# Notes on a Minibinder Against Treponema Cmr5

The target is Cmr5 from Treponema, a protein of the type III-B CRISPR module, shown here as a sequence that may be one domain of it.
Target sequence: MQNTQTIQQQRAAFALDQLSNLNHGKIDKELAQFIIGVPNMVLSNGIGQTFAFLLAKEKDKMGTVFTIMKTWLQKQMPENFGQSNKNSGDIEFLQWFNKIDQSDYLRAQHECLKLLEWLKRYARALCTD
The binder is a 64-residue minibinder with three helices, and it is the first baseline.
Starting binder: SSVFEVFESLIENGKLSDEQIQRLIEAFKKAVEEAYENGDLTEEEYEDEMEVVDELREILKERN

Structure prediction before any mutation:
Amino acid sequence: MQNTQTIQQQRAAFALDQLSNLNHGKIDKELAQFIIGVPNMVLSNGIGQTFAFLLAKEKDKMGTVFTIMKTWLQKQMPENFGQSNKNSGDIEFLQWFNKIDQSDYLRAQHECLKLLEWLKRYARALCTD
Amino acid sequence: SSVFEVFESLIENGKLSDEQIQRLIEAFKKAVEEAYENGDLTEEEYEDEMEVVDELREILKERN
């Protein structure tokens, strides 16, 4: 019996679980288009600036994207981001991007881009427009 | 949880319509196909994921 999941299977399952439970599975066109656009923000501005932008949206339905991606990194890179206690603040999370070395920064960026491939496809599927 | 287990839960809990679940299964299939084309999956991984797609389609057919 093999270990149960590859990294792609884990990304797929996590993205599906997160989006299908969001707003009772209701993803409007505005939110879907926002999610679809996040990879381009990462490619243009880097993952650290993208997280800062997402945090600025926290009082908005788009703020859920920050939480989904933060949670993913905390699971995948616990040595860098894995203070999963409820007291680890979002500002502290952002500051880690200024402190981690370049290889860990690029790994975080890669993992977020790979998760976003799954997120955007599920967002399109759940969008009723 | 695996992709299959997440889909099973969605099918069982009734929060999404069968049409929404069908669209998610097709999105998953497309993503698997693209990952394979891009070299992100081995042939064995691709075949395993396509078995998941087929099984989920069968489960949905039996509900209708």

The site on the target combines two helical stretches with nearby loops. One stretch runs from Gln8 to Ser20 and offers Ala12, Ala13 and Leu16 as a greasy strip. The other runs from Lys114 to Leu126 and offers Trp118, Tyr122, Ala125 and Leu126, with charged Lys114, Glu117 and Arg121 among them. Loop residues such as Gln5, Thr6, His24 and Gly25 lie around the edges.

In the starting model, the binder's first helix sets Val3, Val6, Phe7 and Leu10 against the target's first stretch. Its second helix places Leu24, Ala27, Phe28 and Ala31 near the second stretch, while Glu34 forms a salt bridge with Arg121. In the following loop, Asp40 pairs with Lys114. Every structure and every outcome below is computed, not measured, and no binding experiment has tested them.

Each mutant is compared with the current baseline, and a mutant that is predicted to do better becomes the next baseline.

1. For binding to the target, Leu24 to Glu is predicted to be strongly harmful. In the baseline, Leu24 on the binder's second helix rests against the target's Leu16, Tyr122, Ala125 and Leu126. With Glu there, the model does not settle on a reliable placement, so the new contacts cannot be read. A likely reason is that a negative charge is poorly suited to such a greasy pocket. The baseline stays as it was.

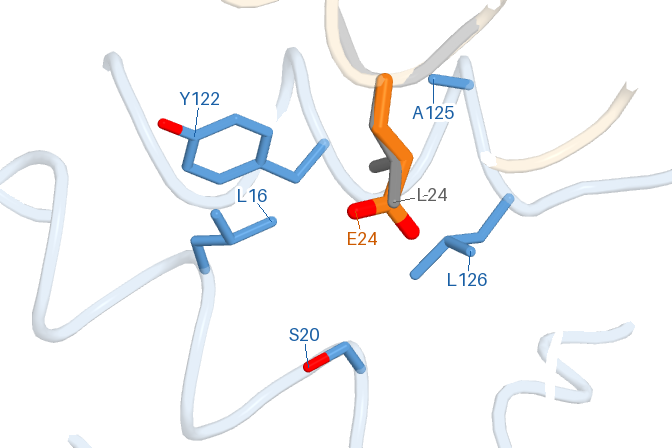
Close-up of Leu24 to Glu, with the old side chain gray, the new one orange and target residues Leu16, Ser20, Tyr122, Ala125 and Leu126 blue. Throughout, dashed lines are the polar contacts of just the one model drawn; the description keeps to bonds found in a majority of the models.

2. With Phe28 to Pro and Glu34 to Asp, both on the second helix, the binder is predicted to bind the target far less tightly. Phe28 sits against the target's Ala12 and Trp118, and Glu34 holds a salt bridge with Arg121. In the mutant, Pro28 touches Arg121 instead, Asp34 has no lasting contact, and the whole binder shifts. Binder Glu49 picks up salt bridges with Lys114 and Arg121, but these do not rescue the prediction. Proline tends to disrupt helices, which may contribute, though the two swaps cannot be separated. The baseline is kept.

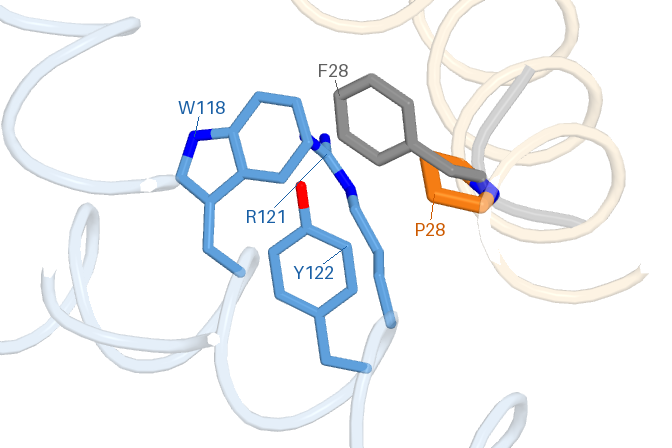
Close-up of Phe28 to Pro, with target residues Trp118, Arg121 and Tyr122.

3. Introduced into this binder, Phe7 to Trp is predicted to be a large setback for binding. Phe7, on the first helix, lies against the target's Leu16, and Trp7 still does. The changes appear around it: binder residues Val3 and Phe28 both lose their contact with Ala12, while the Arg23 side chain gains a hydrogen bond to the backbone of Cys127. The larger Trp may crowd its neighbors away from Ala12. The baseline does not change.

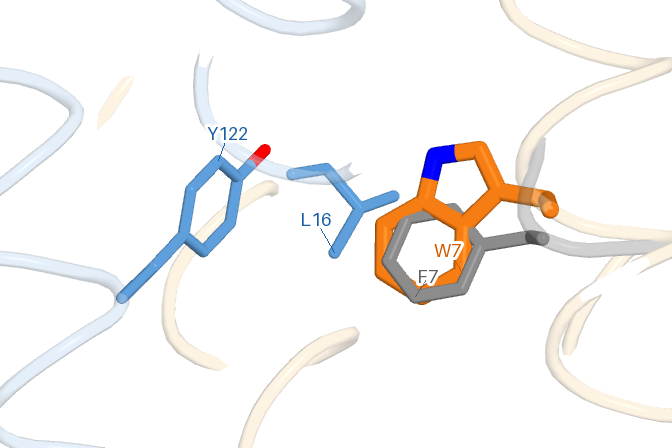
Close-up of Phe7 to Trp, with target residues Leu16 and Tyr122.

4. Following Val3 to Phe, the complex with the target is predicted to be much less stable. Val3 is near the start of the first helix and covers the target's Ala12 and Ala13. Phe3 covers the same two residues, and binder Glu49 even gains a hydrogen bond to Thr6. The contact list therefore does not account for the result. One possibility is that the bulkier ring is a poor fit over these small alanines. The baseline remains in place.

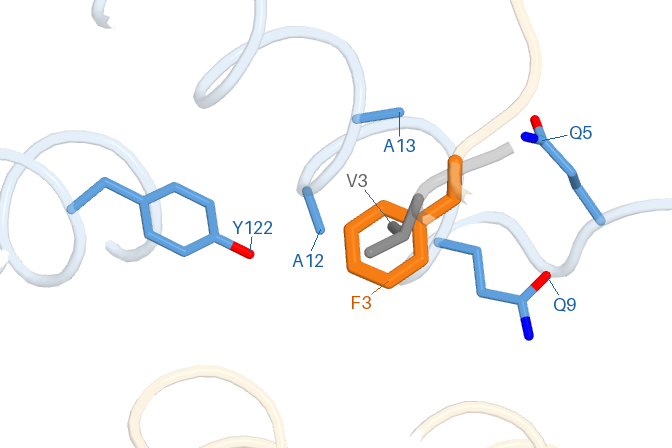
Close-up of Val3 to Phe, with target residues Gln5, Gln9, Ala12, Ala13 and Tyr122.

5. Once Phe7 to Leu and Glu34 to Gln are introduced, the binder is predicted to become a weaker binder. Leu7 still meets the target's Leu16, as Phe7 does. Gln34 keeps hold of Arg121 through a hydrogen bond, but the salt bridge is gone. Elsewhere, binder Leu10 lets go of Leu16, Leu16 of the binder lets go of Leu126, and Phe28 lets go of Ala12. Less greasy bulk at position 7 and lost charge at position 34 could each play a part, and this mutant cannot divide the blame. The baseline holds.

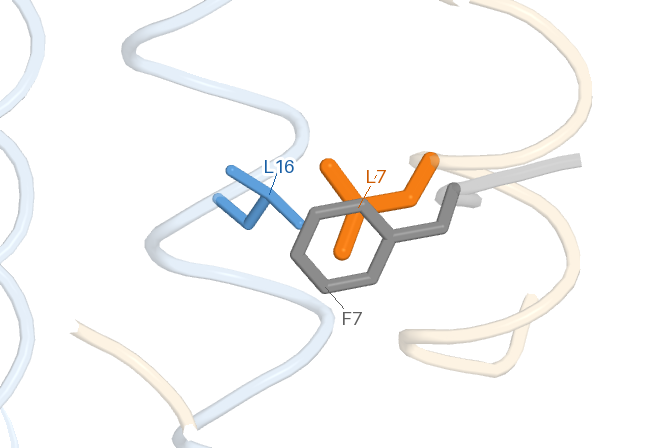
Close-up of Phe7 to Leu, with target residue Leu16.

6. For binding to the target, Ala27 to Asp is predicted to be strongly harmful. Ala27 is a small residue on the second helix that rests against the target's Arg121. Opposite charge near Arg121 might sound attractive, yet the model finds no dependable placement for the mutant, and its contacts cannot be interpreted. Perhaps a charged group is costly where a small, nonpolar one sits close to the target. The baseline is unchanged.

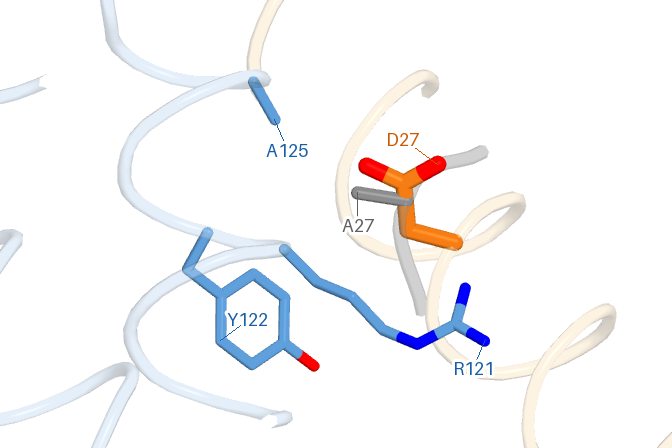
Close-up of Ala27 to Asp, with target residues Arg121, Tyr122 and Ala125.

7. With Asp40 to Glu, the binder is predicted to bind the target more tightly. Position 40 is in the loop between the second and third helices. Asp40 forms a salt bridge with the target's Lys114 but also lies near Glu117, which carries the same negative charge. Glu40 keeps the salt bridge, and the unfavorable closeness to Glu117 disappears from the model. The longer side chain may reach Lys114 with less repulsion. This mutant becomes the new baseline.

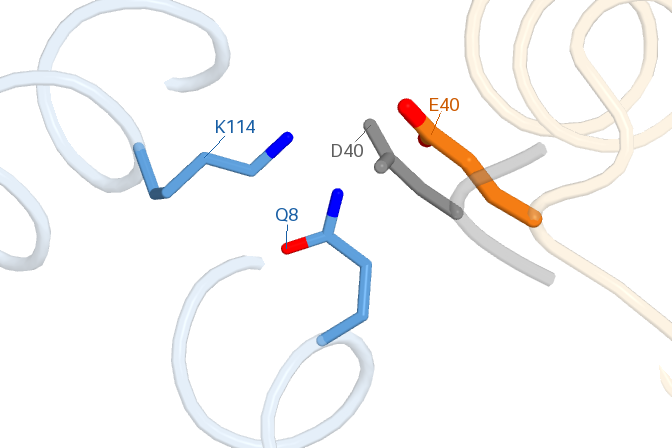
Close-up of Asp40 to Glu, with target residues Gln8 and Lys114.

8. Introduced into this binder, the pair Leu10 to Ile and Ala35 to Gly is predicted to be an improvement for binding. Leu10, on the first helix, touches the target's Leu16 and Ser20, and Ile10 touches the same two. Position 35, on the second helix, has no lasting target contact before or after. The contacts do not explain the gain, and the pair leaves open which swap matters. Both are carried forward in the new baseline.

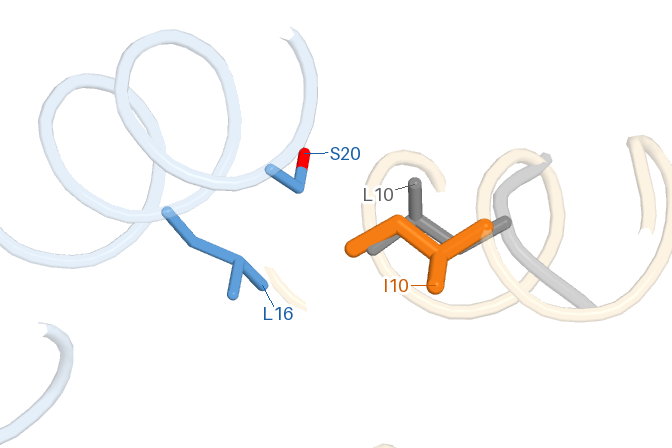
Close-up of Leu10 to Ile, with target residues Leu16 and Ser20.

9. Following Ala31 to Gly, the complex with the target is predicted to be more stable. Ala31, on the second helix, sits against the target's Trp118 and Arg121. Gly31 has no side chain to offer and only grazes them, along with Gln8. Nearby, binder Ala27 regains contact with Arg121 and Phe28 with Ala12, although Glu40 is again close to Glu117. The smaller residue may let its neighbors settle better against the target. The baseline now includes Gly31.

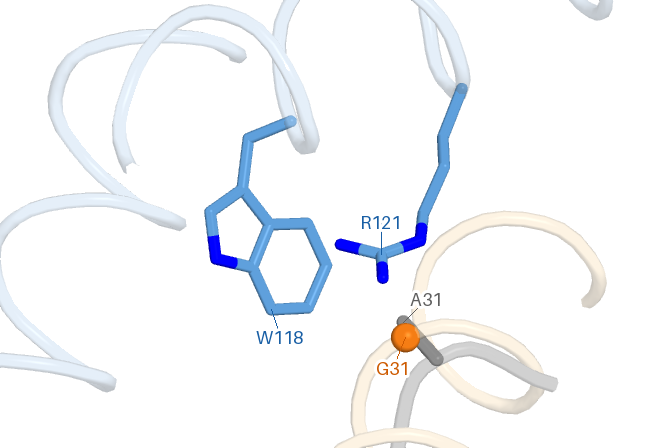
Close-up of Ala31 to Gly, with target residues Trp118 and Arg121.

10. Once Gln20 to Lys and Val32 to Ser are introduced, the binder is predicted to become neither a tighter nor a weaker binder. Both positions are on the second helix at the fringe of the interface. Gln20 lightly meets the target's Lys26, Leu126 and Thr128, while Lys20 meets only the last two. Position 32 grazes Gln8 and Trp118 with either residue. Such slight contacts probably carry little weight, though opposing effects could also cancel. The baseline stays.

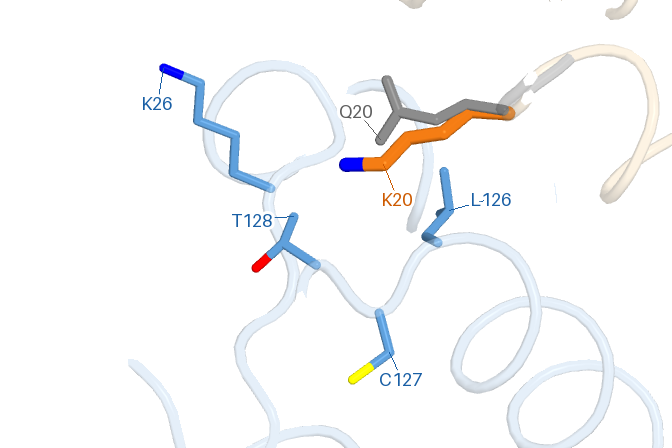
Close-up of Gln20 to Lys, with target residues Lys26, Leu126, Cys127 and Thr128.

11. For binding to the target, Val3 to Ile is predicted to be inconsequential. Val3 covers the target's Ala12 and Ala13; Ile3 covers both and also reaches Leu16. The extra contact brings no predicted gain. Compared with the earlier Phe at this position, Ile is a much smaller departure from Val, which may be why it is tolerated. The baseline keeps Val3.

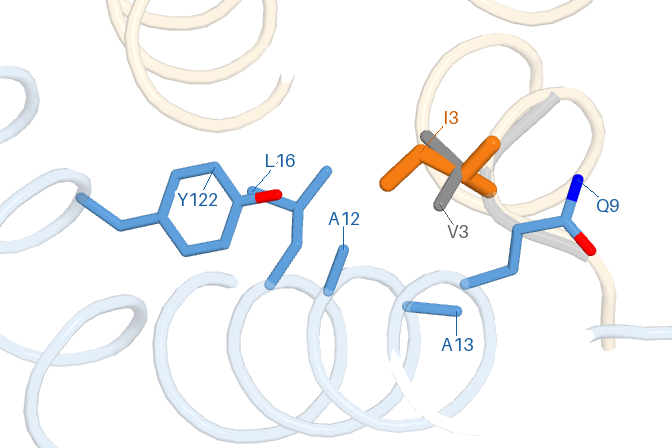
Close-up of Val3 to Ile, with target residues Gln9, Ala12, Ala13, Leu16 and Tyr122.

12. With Ser2 to Val and Leu41 to Met, the binder is predicted to bind the target just as tightly. Ser2, in the opening loop, only skims the target's Gln5 and Ala13, whereas Val2 sits firmly against Gln5, Gln9 and Ala13. In the later loop, Leu41 rests on Gln8, but Met41 has no lasting contact. Binder Val3 also gains Gln9, and Leu16 of the binder loses Leu126. Gains at one end may offset losses at the other. The baseline is retained.

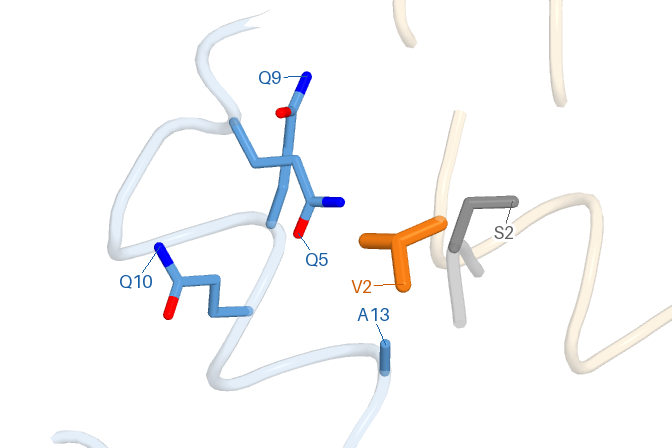
Close-up of Ser2 to Val, with target residues Gln5, Gln9, Gln10 and Ala13.

13. Introduced into this binder, Lys15 to Ile is predicted to be a neutral change for binding. Lys15, in the loop after the first helix, both rests against the target's His24 and hydrogen-bonds to it. Ile15 keeps the packing and loses the hydrogen bond. Greasy contact may make up for the missing polar one. The baseline still has Lys15.

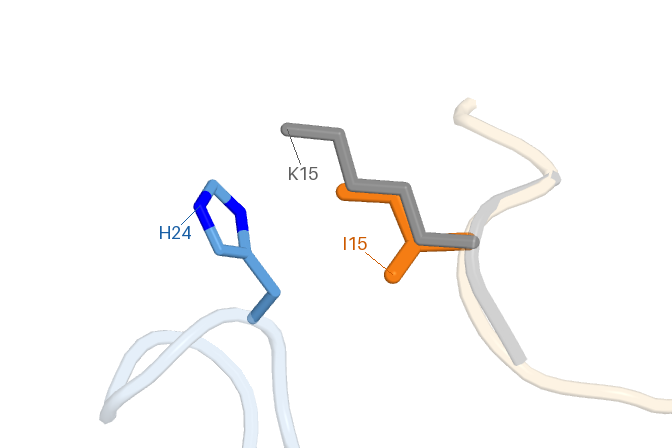
Close-up of Lys15 to Ile, with target residue His24.

14. Following Lys30 to Arg, the complex with the target is predicted to be equally stable. Lys30, on the second helix, makes only marginal contact with the target's Arg121, and so does Arg30. The swap preserves the positive charge, so little change is unsurprising. The baseline stays put.

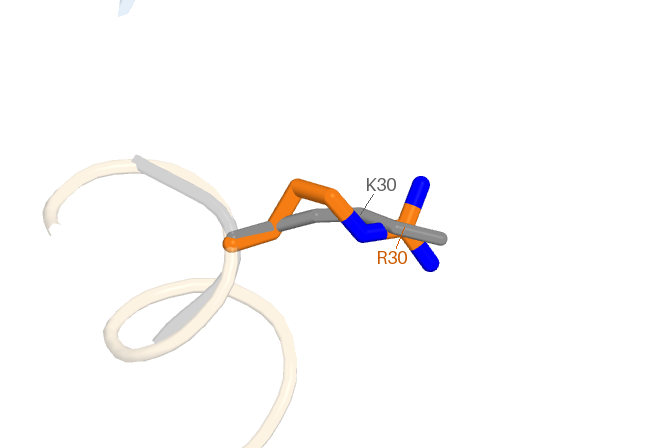
Close-up of Lys30 to Arg, where no target residue is close enough to be drawn.

15. Once Leu16 to Ile and Glu49 to Gln are introduced, the binder is predicted to become neither tighter nor weaker. Loop residue Leu16 meets the target's Gly25 and Leu126; Ile16 adds Ser20. On the third helix, Glu49 lies against Gln9, and Gln49 does too while hydrogen-bonding to Gln8. Binder Gln20 and Arg23 also gain side-chain hydrogen bonds to the backbones of Leu126 and Arg124. Why these additions bring no predicted benefit is not clear from the contacts. The baseline is unaltered.

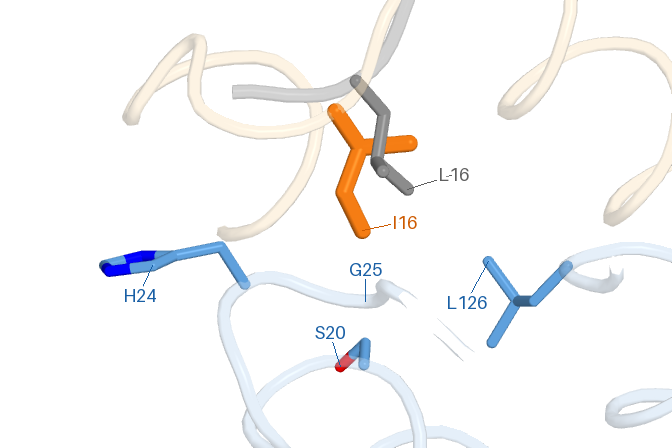
Close-up of Leu16 to Ile, with target residues Ser20, His24, Gly25 and Leu126.

16. For binding to the target, Lys30 to Glu is predicted to be inconsequential. Here the charge is reversed, which could in principle favor the target's Arg121. In the model, however, Glu30 makes the same marginal contact as Lys30. The residue probably sits too far out for its charge to count for much. The baseline stands.

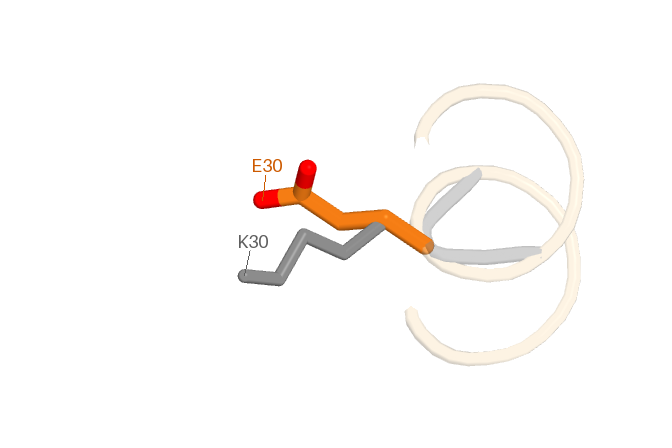
Close-up of Lys30 to Glu, where no target residue is close enough to be drawn.

The best design overall is therefore the baseline reached with Ala31 to Gly. It differs from the starting binder by Leu10 to Ile, Ala31 to Gly, Ala35 to Gly and Asp40 to Glu, and it is predicted to bind far better than the start.
Final binder: SSVFEVFESIIENGKLSDEQIQRLIEAFKKGVEEGYENGELTEEEYEDEMEVVDELREILKERN

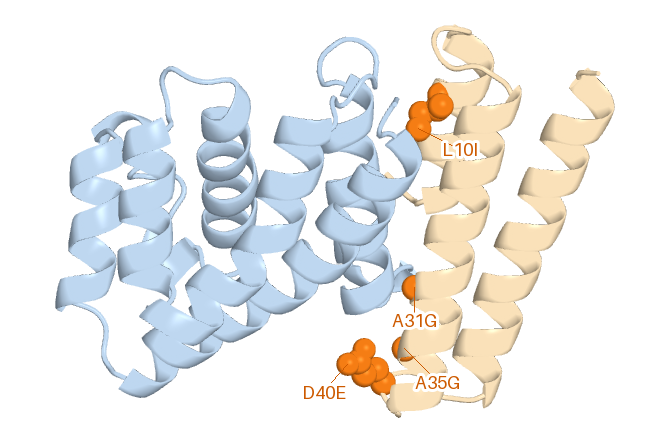
The whole final complex, with the target pale blue, the binder pale orange and the side chains that differ from the start shown as orange spheres.

What does this target want from a binder? The predictions favor a greasy core of fitted size. Leu24 suits the pocket around Leu16, Tyr122, Ala125 and Leu126, where Glu fares far worse. At position 7, facing Leu16, Phe looks best: Trp is much worse, and Leu is worse in a mutant that also changes Glu34. Position 3, over Ala12 and Ala13, accepts Val or Ile but not the larger Phe. Phe28 makes useful-looking contacts with Ala12 and Trp118, though its only test came paired with another swap.

Small residues are favored on the second helix near Arg121. Ala27 should not become Asp, and Gly31 is preferred to Ala31. Ile10 and Gly35 help as a pair, with their separate roles unresolved.

Charge is best placed where it has a partner. Glu40 opposite Lys114 is favored over Asp, and keeping Glu34 opposite Arg121 is sensible, though its swaps were never tested alone. Lys15, Lys30 and, in paired tests, positions 2, 16, 20, 32, 41 and 49 seem tolerant, so they offer room for other needs. The main things to avoid are charge in the greasy core, oversized rings on the first helix and, more tentatively, proline in the second.